Client: What surface does this minibinder cover on its target, a Sel1 repeat family protein from Burkholderiaceae?

Target: MPSRLTGKYFVNGLETPEKDAASRWFDYAQAQGIDVSRAISLWEDAALPDGDQGRAAVGQAGIRIELPDP

Starting binder: PRRLLNQALTVVRKLRRKESARWLDRFARAVERPGGARRAEEIVRREIGRVPDDADPLALYLKKLVRQYIEAIERAARN

Predicted structure:
């Protein structure tokens, strides 16, 4: 049973592999001084169906995540 | 450089919950010891290149932090 949703990732409107979007997020979080543990938690939250906080946070780095339909 | 090393330790602690790799344990123990930074550096120089480009995002984050750490210590060594 999958433990997280697989979705599409966009960086500034361009569809981007998950690994590259994650790399951009962690670069952004580091530049903003966001604690490493917090940055990881936000990234993981963004992939959850109810992960509005995570998605809003990664949105500051230009990342949009399209979750698959339930 | 010590800040980067501590950040890498944090990522290792998170990554260990998802992956079982003996070198991650050895790295974490080295960073935690007083005076263990040189041993920690030796471990990551040997092992980090084996992390594939399609690895878990946390493993890739670790790779990035380790690269920054190595660059910082090499920069300091030139000065």
């Amino acid at each position: 049973m999958p433990s997280r949703l697989t979705g599409k990732y966009f960086v500034n409107g361009l569809e981007t592999p998950e690994k590259d979007a994650a790399s951009r997020w962690f670069d952004y979080a580091q530049a903003q001084g966001i604690d490493v543990s917090r940055a990881i938690s936000l990234w993981e939250d963004a992939a959850l169906p109810d992960g509005d906080q995570g998605r809003a946070a990664v949105g500051q780095a230009g990342i949009r995540i399209e979750l698959p339909d339930p | 450089p010590r800040r980067l090393l501590n950040q890498a330790l944090t990522v290792v602690r998170k990554l260990r919950r998802k992956e079982s790799a003996r070198w991650l344990d050895r790295f974490a123990r080295a960073v935690e010891r007083p005076g263990g930074a040189r041993r920690a550096e030796e471990i990551v120089r040997r092992e980090i290149g084996r992390v594939p480009d399609d690895a878990d995002p946390l493993a890739l984050y670790l790779k990035k932090l380790v690269r920054q750490y190595i660059e910082a210590i090499e920069r300091a060594a030139r000065n």

Consultant: A mostly helical face, where hydrophobic side chains lie among polar and charged ones. The binder meets it with helices 1 and 4. Every structure and outcome here is a model's prediction, plausible but untested by experiment.

Client: The first trial pairs K14D in helix 1 with P57D in helix 4. What happens?

Consultant: K14 hydrogen-bonds to target S37 and touches I40, while P57 rests on target A22. The variant is far less likely to bind, by the model. No reliable pose emerges; added acids may suit this acid-bearing face poorly.

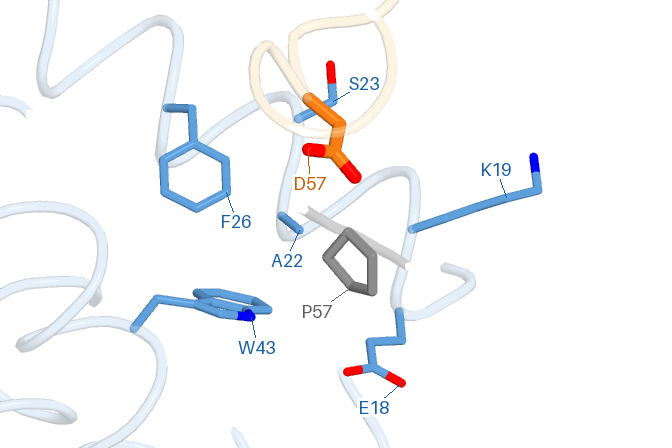
P57D laid onto the earlier pose near target A22 and F26, with the old side chain gray, the new orange and target residues blue. In every panel, a dashed line is a polar contact in that particular model; a bond that most other predictions lack is treated as absent in the text.

Client: And K14R, replacing that same lysine?

Consultant: Predicted affinity increases, making this the running best. Arginine keeps those partners and adds a hydrogen bond to target S41 and a salt bridge to E44, probably because its broad, charged tip spans several groups.

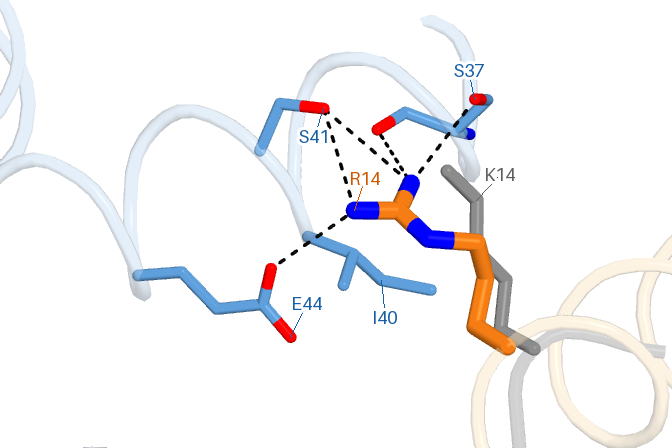
K14R beside target S37, I40, S41 and E44.

Client: What about D54A, in helix 4?

Consultant: D54 has no lasting target contact, yet the modelled interface deteriorates sharply. There is no dependable pose, and the contacts don't explain why.

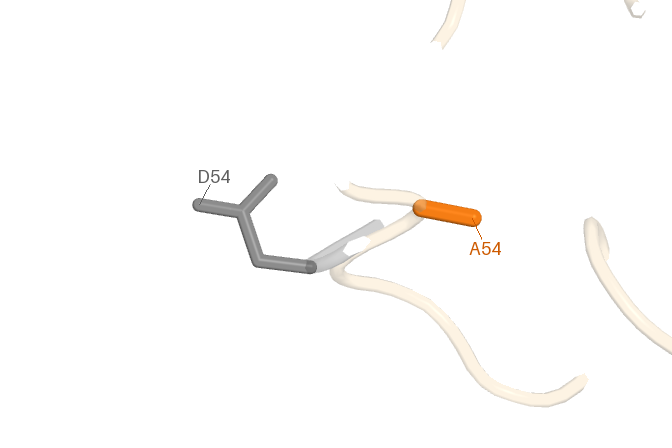
D54A, with no target residue close enough to draw.

Client: L65V, further along that helix?

Consultant: L65 only grazes target Q30. Predicted binding is much weaker, with no settled pose. Leucine may support the binder's own helix packing.

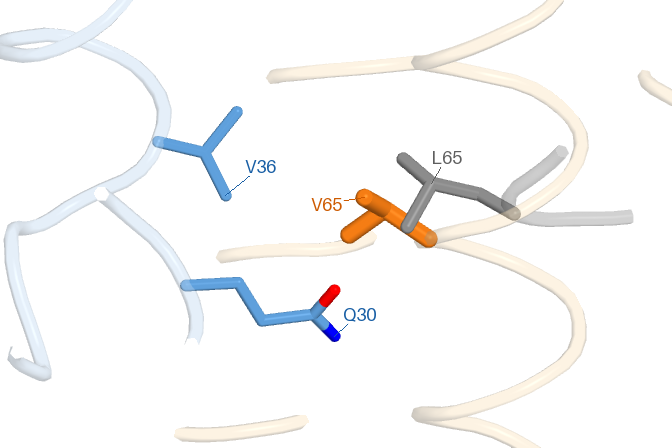
L65V near target Q30 and V36.

Client: R14H together with V44I?

Consultant: R14 bonds to target S37, S41 and E44; V44, in helix 3, has no steady partner there. Predicted affinity decreases. Histidine retains only target I40 and binder I44 gains nothing, so the lost polar bonds are the likelier cause.

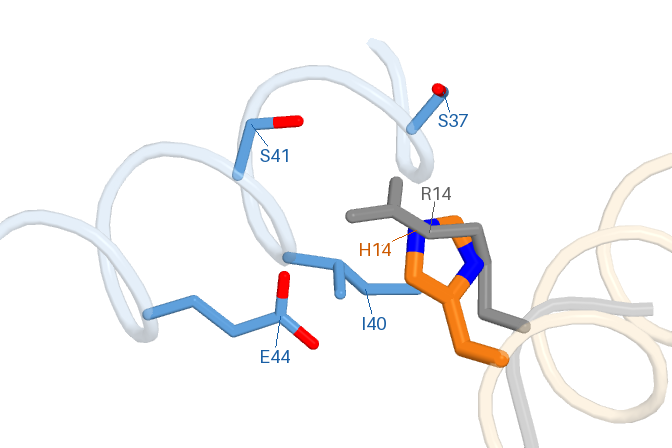
R14H facing target S37, I40, S41 and E44.

Client: A59V with Y61L, both in helix 4?

Consultant: A59 sits off the interface, and Y61 lies against target F26. The pair is predicted to bind more weakly. L61 touches target F26 and I40 while V59 stays out of contact, which leaves the decline unexplained.

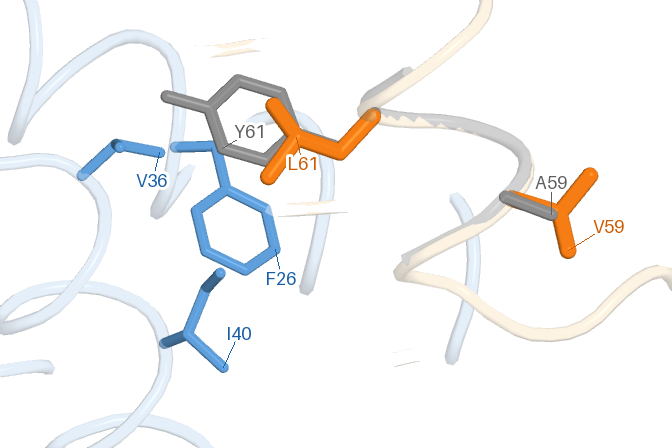
Y61L and A59V with target F26, V36 and I40.

Client: R14T, replacing the arginine that reaches target S37, S41 and E44?

Consultant: The model makes binding far less likely and finds no convincing pose. Threonine presumably lacks the necessary reach and charge.

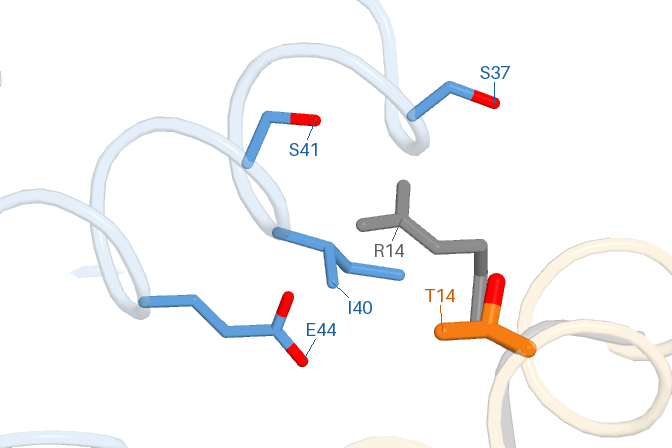
R14T near target S37, I40, S41 and E44.

Client: How does Q68R fare?

Consultant: Q68, in helix 4, hydrogen-bonds to target Q30. Predicted affinity decreases steeply, and the binder's placement becomes uncertain. A longer, charged side chain may fit poorly where two amides meet.

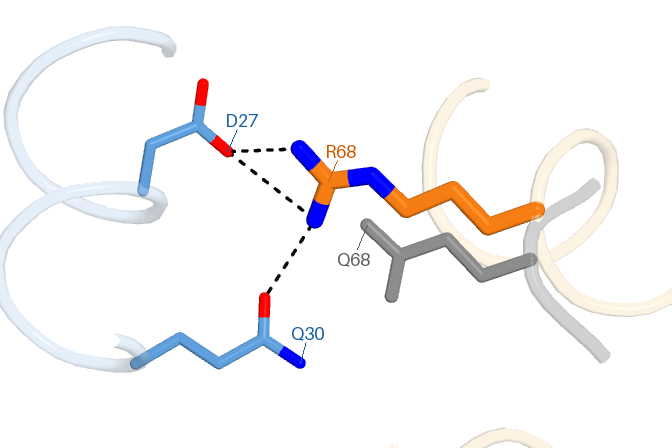
Q68R beside target D27 and Q30.

Client: And L65R, at the leucine skimming target Q30?

Consultant: The modelled interface deteriorates badly, leaving no reliable pose. With valine also poor, this position seems to need leucine's shape as well as its hydrophobicity.

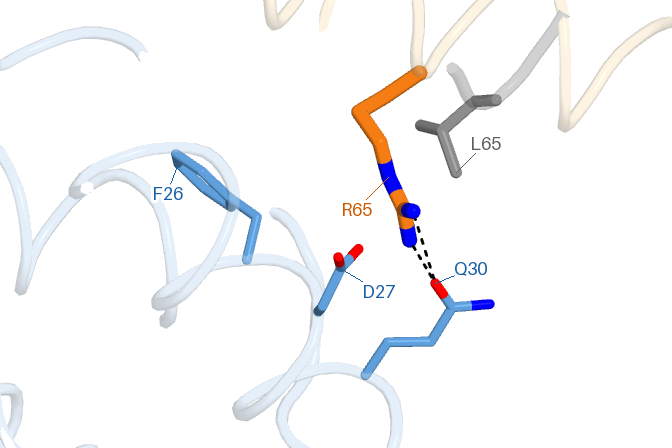
L65R near target F26, D27 and Q30.

Client: What if D54A comes with D56M?

Consultant: Neither helix 4 aspartate holds a steady target contact. This variant is predicted to bind much more tightly and becomes the running best. M56 packs against target K19, and A54 brushes target R4. Binder K18 gains a salt bridge to target E44, while binder K64 loses its hydrogen bond to target S23. Since D54A alone fares badly, D56M appears decisive, perhaps by covering the hydrocarbon stem of target K19, though it may depend on its companion.

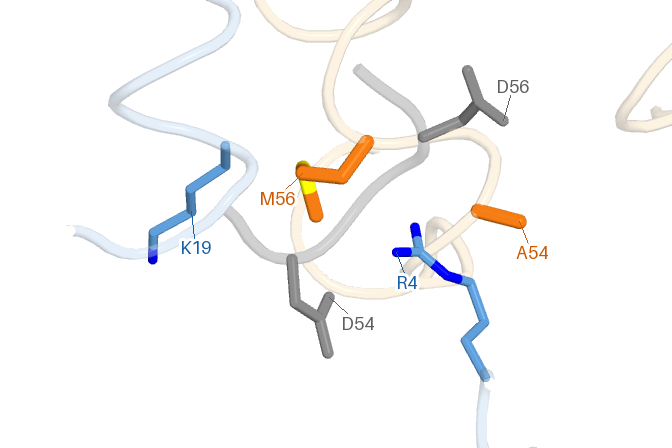
D56M and D54A with target R4 and K19.

Client: Q7I plus K64N?

Consultant: Q7, in helix 1, leans on target V36; K64, in helix 4, forms a salt bridge with target D27. By the model, binding is much less likely, with no clear pose. Losing the bridge is a plausible cause, but neither change is isolated.

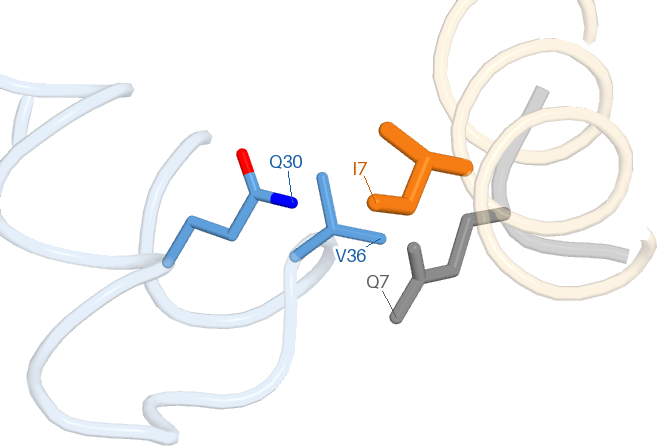
Q7I near target Q30 and V36.

Client: Q7S with R14D?

Consultant: Q7 touches target V36, and R14 holds its network around target E44. Predicted affinity decreases greatly. S7 scarcely reaches that valine; D14 still touches target I40 but puts negative charge near E44, probably repelling it.

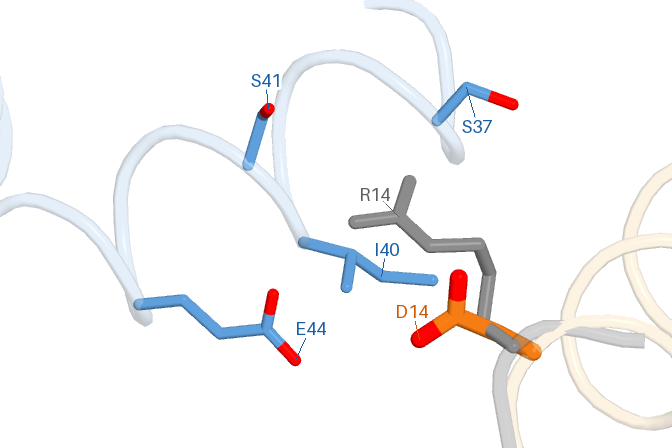
R14D beside target S37, I40, S41 and E44.

Client: P52A and A54L?

Consultant: P52 lies in a loop without steady target contact, and A54 grazes target R4. The modelled interface deteriorates. L54 packs against that arginine, but binder P57 loses target E18. Replacing the rigid proline might shift the start of helix 4, although either change could be responsible.

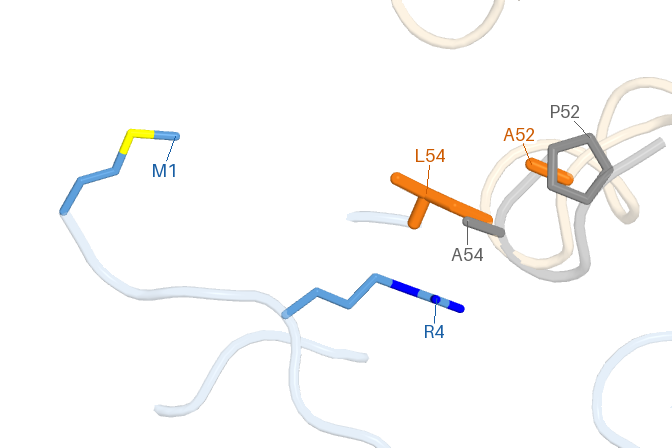
A54L and P52A with target M1 and R4.

Client: Q7A alone, shortening the residue on target V36?

Consultant: Predicted affinity is about the same, so the running best keeps Q7. Alanine hardly reaches target V36, and binder Y61 loses it too, suggesting these contacts contribute little.

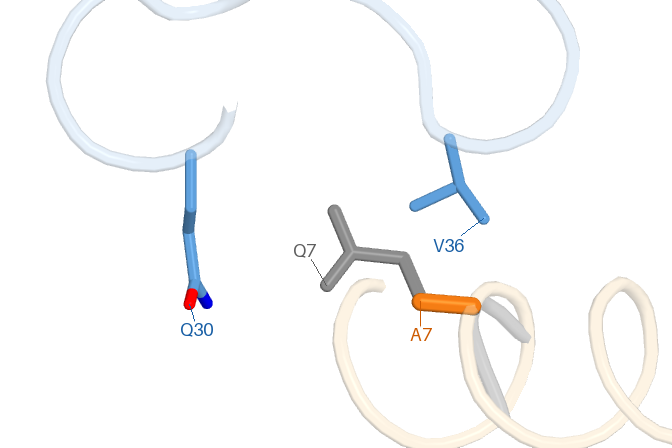
Q7A near target Q30 and V36.

Client: T10Y with P57I?

Consultant: T10, in helix 1, sits against target V36 and S37; P57 meets target E18 and A22. Binding is predicted to be far weaker. Y10 adds target I40 and I57 adds target K19 and F26, but binder R14 loses its hydrogen bonds to target S37 and S41. The extra bulk may displace that arginine.

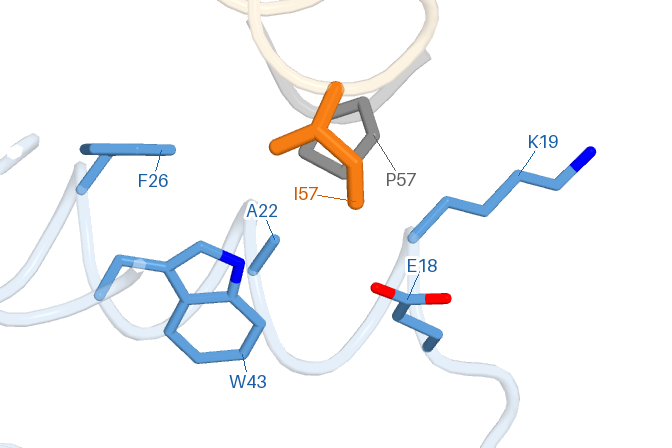
P57I among target E18, K19, A22, F26 and W43.

Client: A54Y and K64Y?

Consultant: A54 lightly touches target R4, while K64 pairs with target D27. The modelled interface deteriorates severely. Y54 finds no steady partner, Y64 merely brushes target D27 and Q30, and binder Q68 loses its bond to Q30. The missing polar links probably account for much of this.

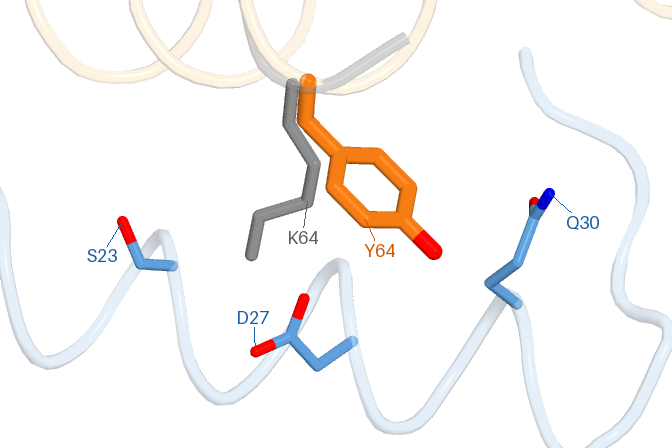
K64Y near target S23, D27 and Q30.

Client: A54E, at the alanine grazing target R4?

Consultant: Predicted binding hardly moves, and A54 stays. Glutamate also just skims the arginine, forming no salt bridge despite their opposite charges.

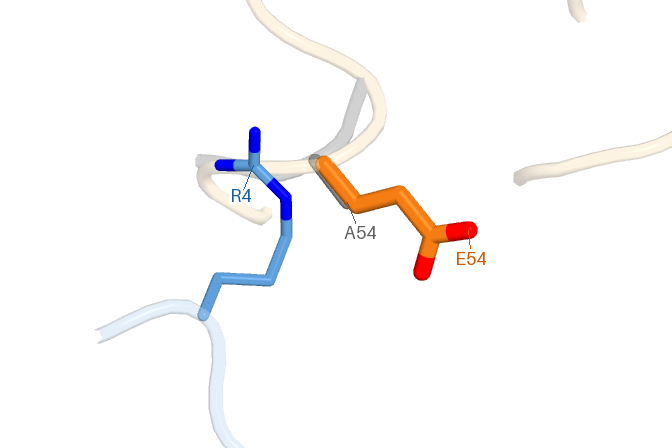
A54E beside target R4.

Client: L4G combined with Y61L?

Consultant: L4, in helix 1, brushes target Q30; Y61 now rests on target F26 and V36. The modelled interface improves, and both changes are kept. G4 has no steady contact, L61 packs against target F26 and I40, and binder K64 gains a hydrogen bond to target Q30. Smaller side chains may let the helices settle differently. Y61L loses ground alongside A59V in an earlier background, however, so leucine alone cannot take the credit.

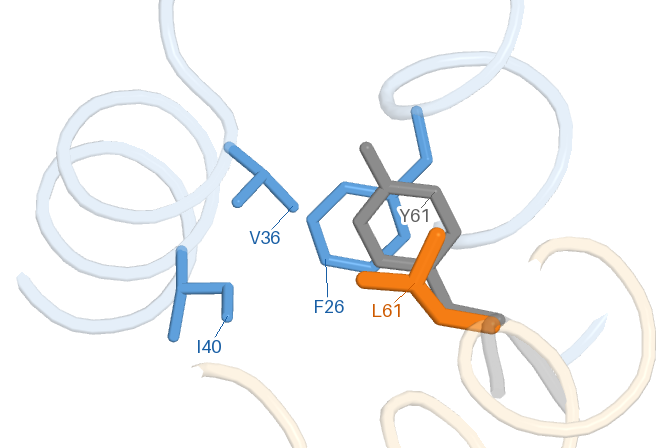
Y61L against target F26, V36 and I40.

Client: Which design ranks highest overall?

Consultant: The one carrying L4G, K14R, D54A, D56M and Y61L, which is predicted to bind far more tightly than the start.

Final binder: PRRGLNQALTVVRRLRRKESARWLDRFARAVERPGGARRAEEIVRREIGRVPDAAMPLALLLKKLVRQYIEAIERAARN

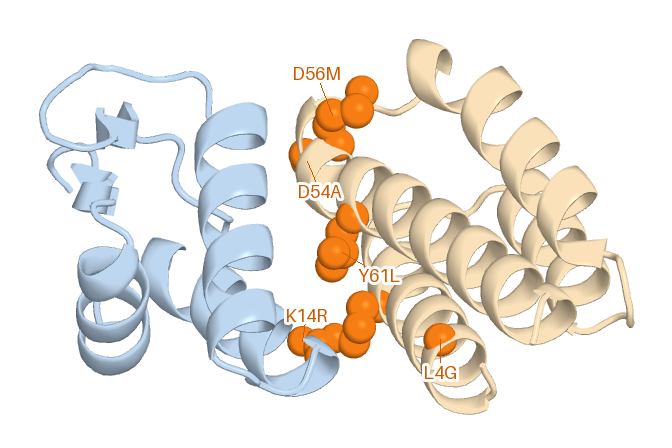
The final complex, with the target pale blue, the binder pale orange and side chains that differ from the start as orange spheres.

Client: So what does this target want from a binder?

Consultant: On helix 1, the predictions favor arginine at 14, long enough to lie across target I40 and bond to S37, S41 and E44. Binder K18 shares that glutamate, and compact T10 covers target V36 and S37.

On helix 4, they favor hydrophobic packing: M56 and L60 on target K19, P57 on target E18 and A22, and L58 and L61 on target F26 and I40. Polar partners follow, with K64 bridging to target D27 and both K64 and Q68 hydrogen-bonding to target Q30. Binder L65 is worth keeping despite its scant contact, whereas position 7 tolerates alanine and, with M56 present, 54 tolerates glutamate.

The predictions disfavor shorter or acidic residues at binder position 14, valine or arginine at 65, and arginine at 68. Paired changes also caution against replacing K64 or enlarging 10 and 57: extra packing does not appear to repay the loss of well-placed polar bonds.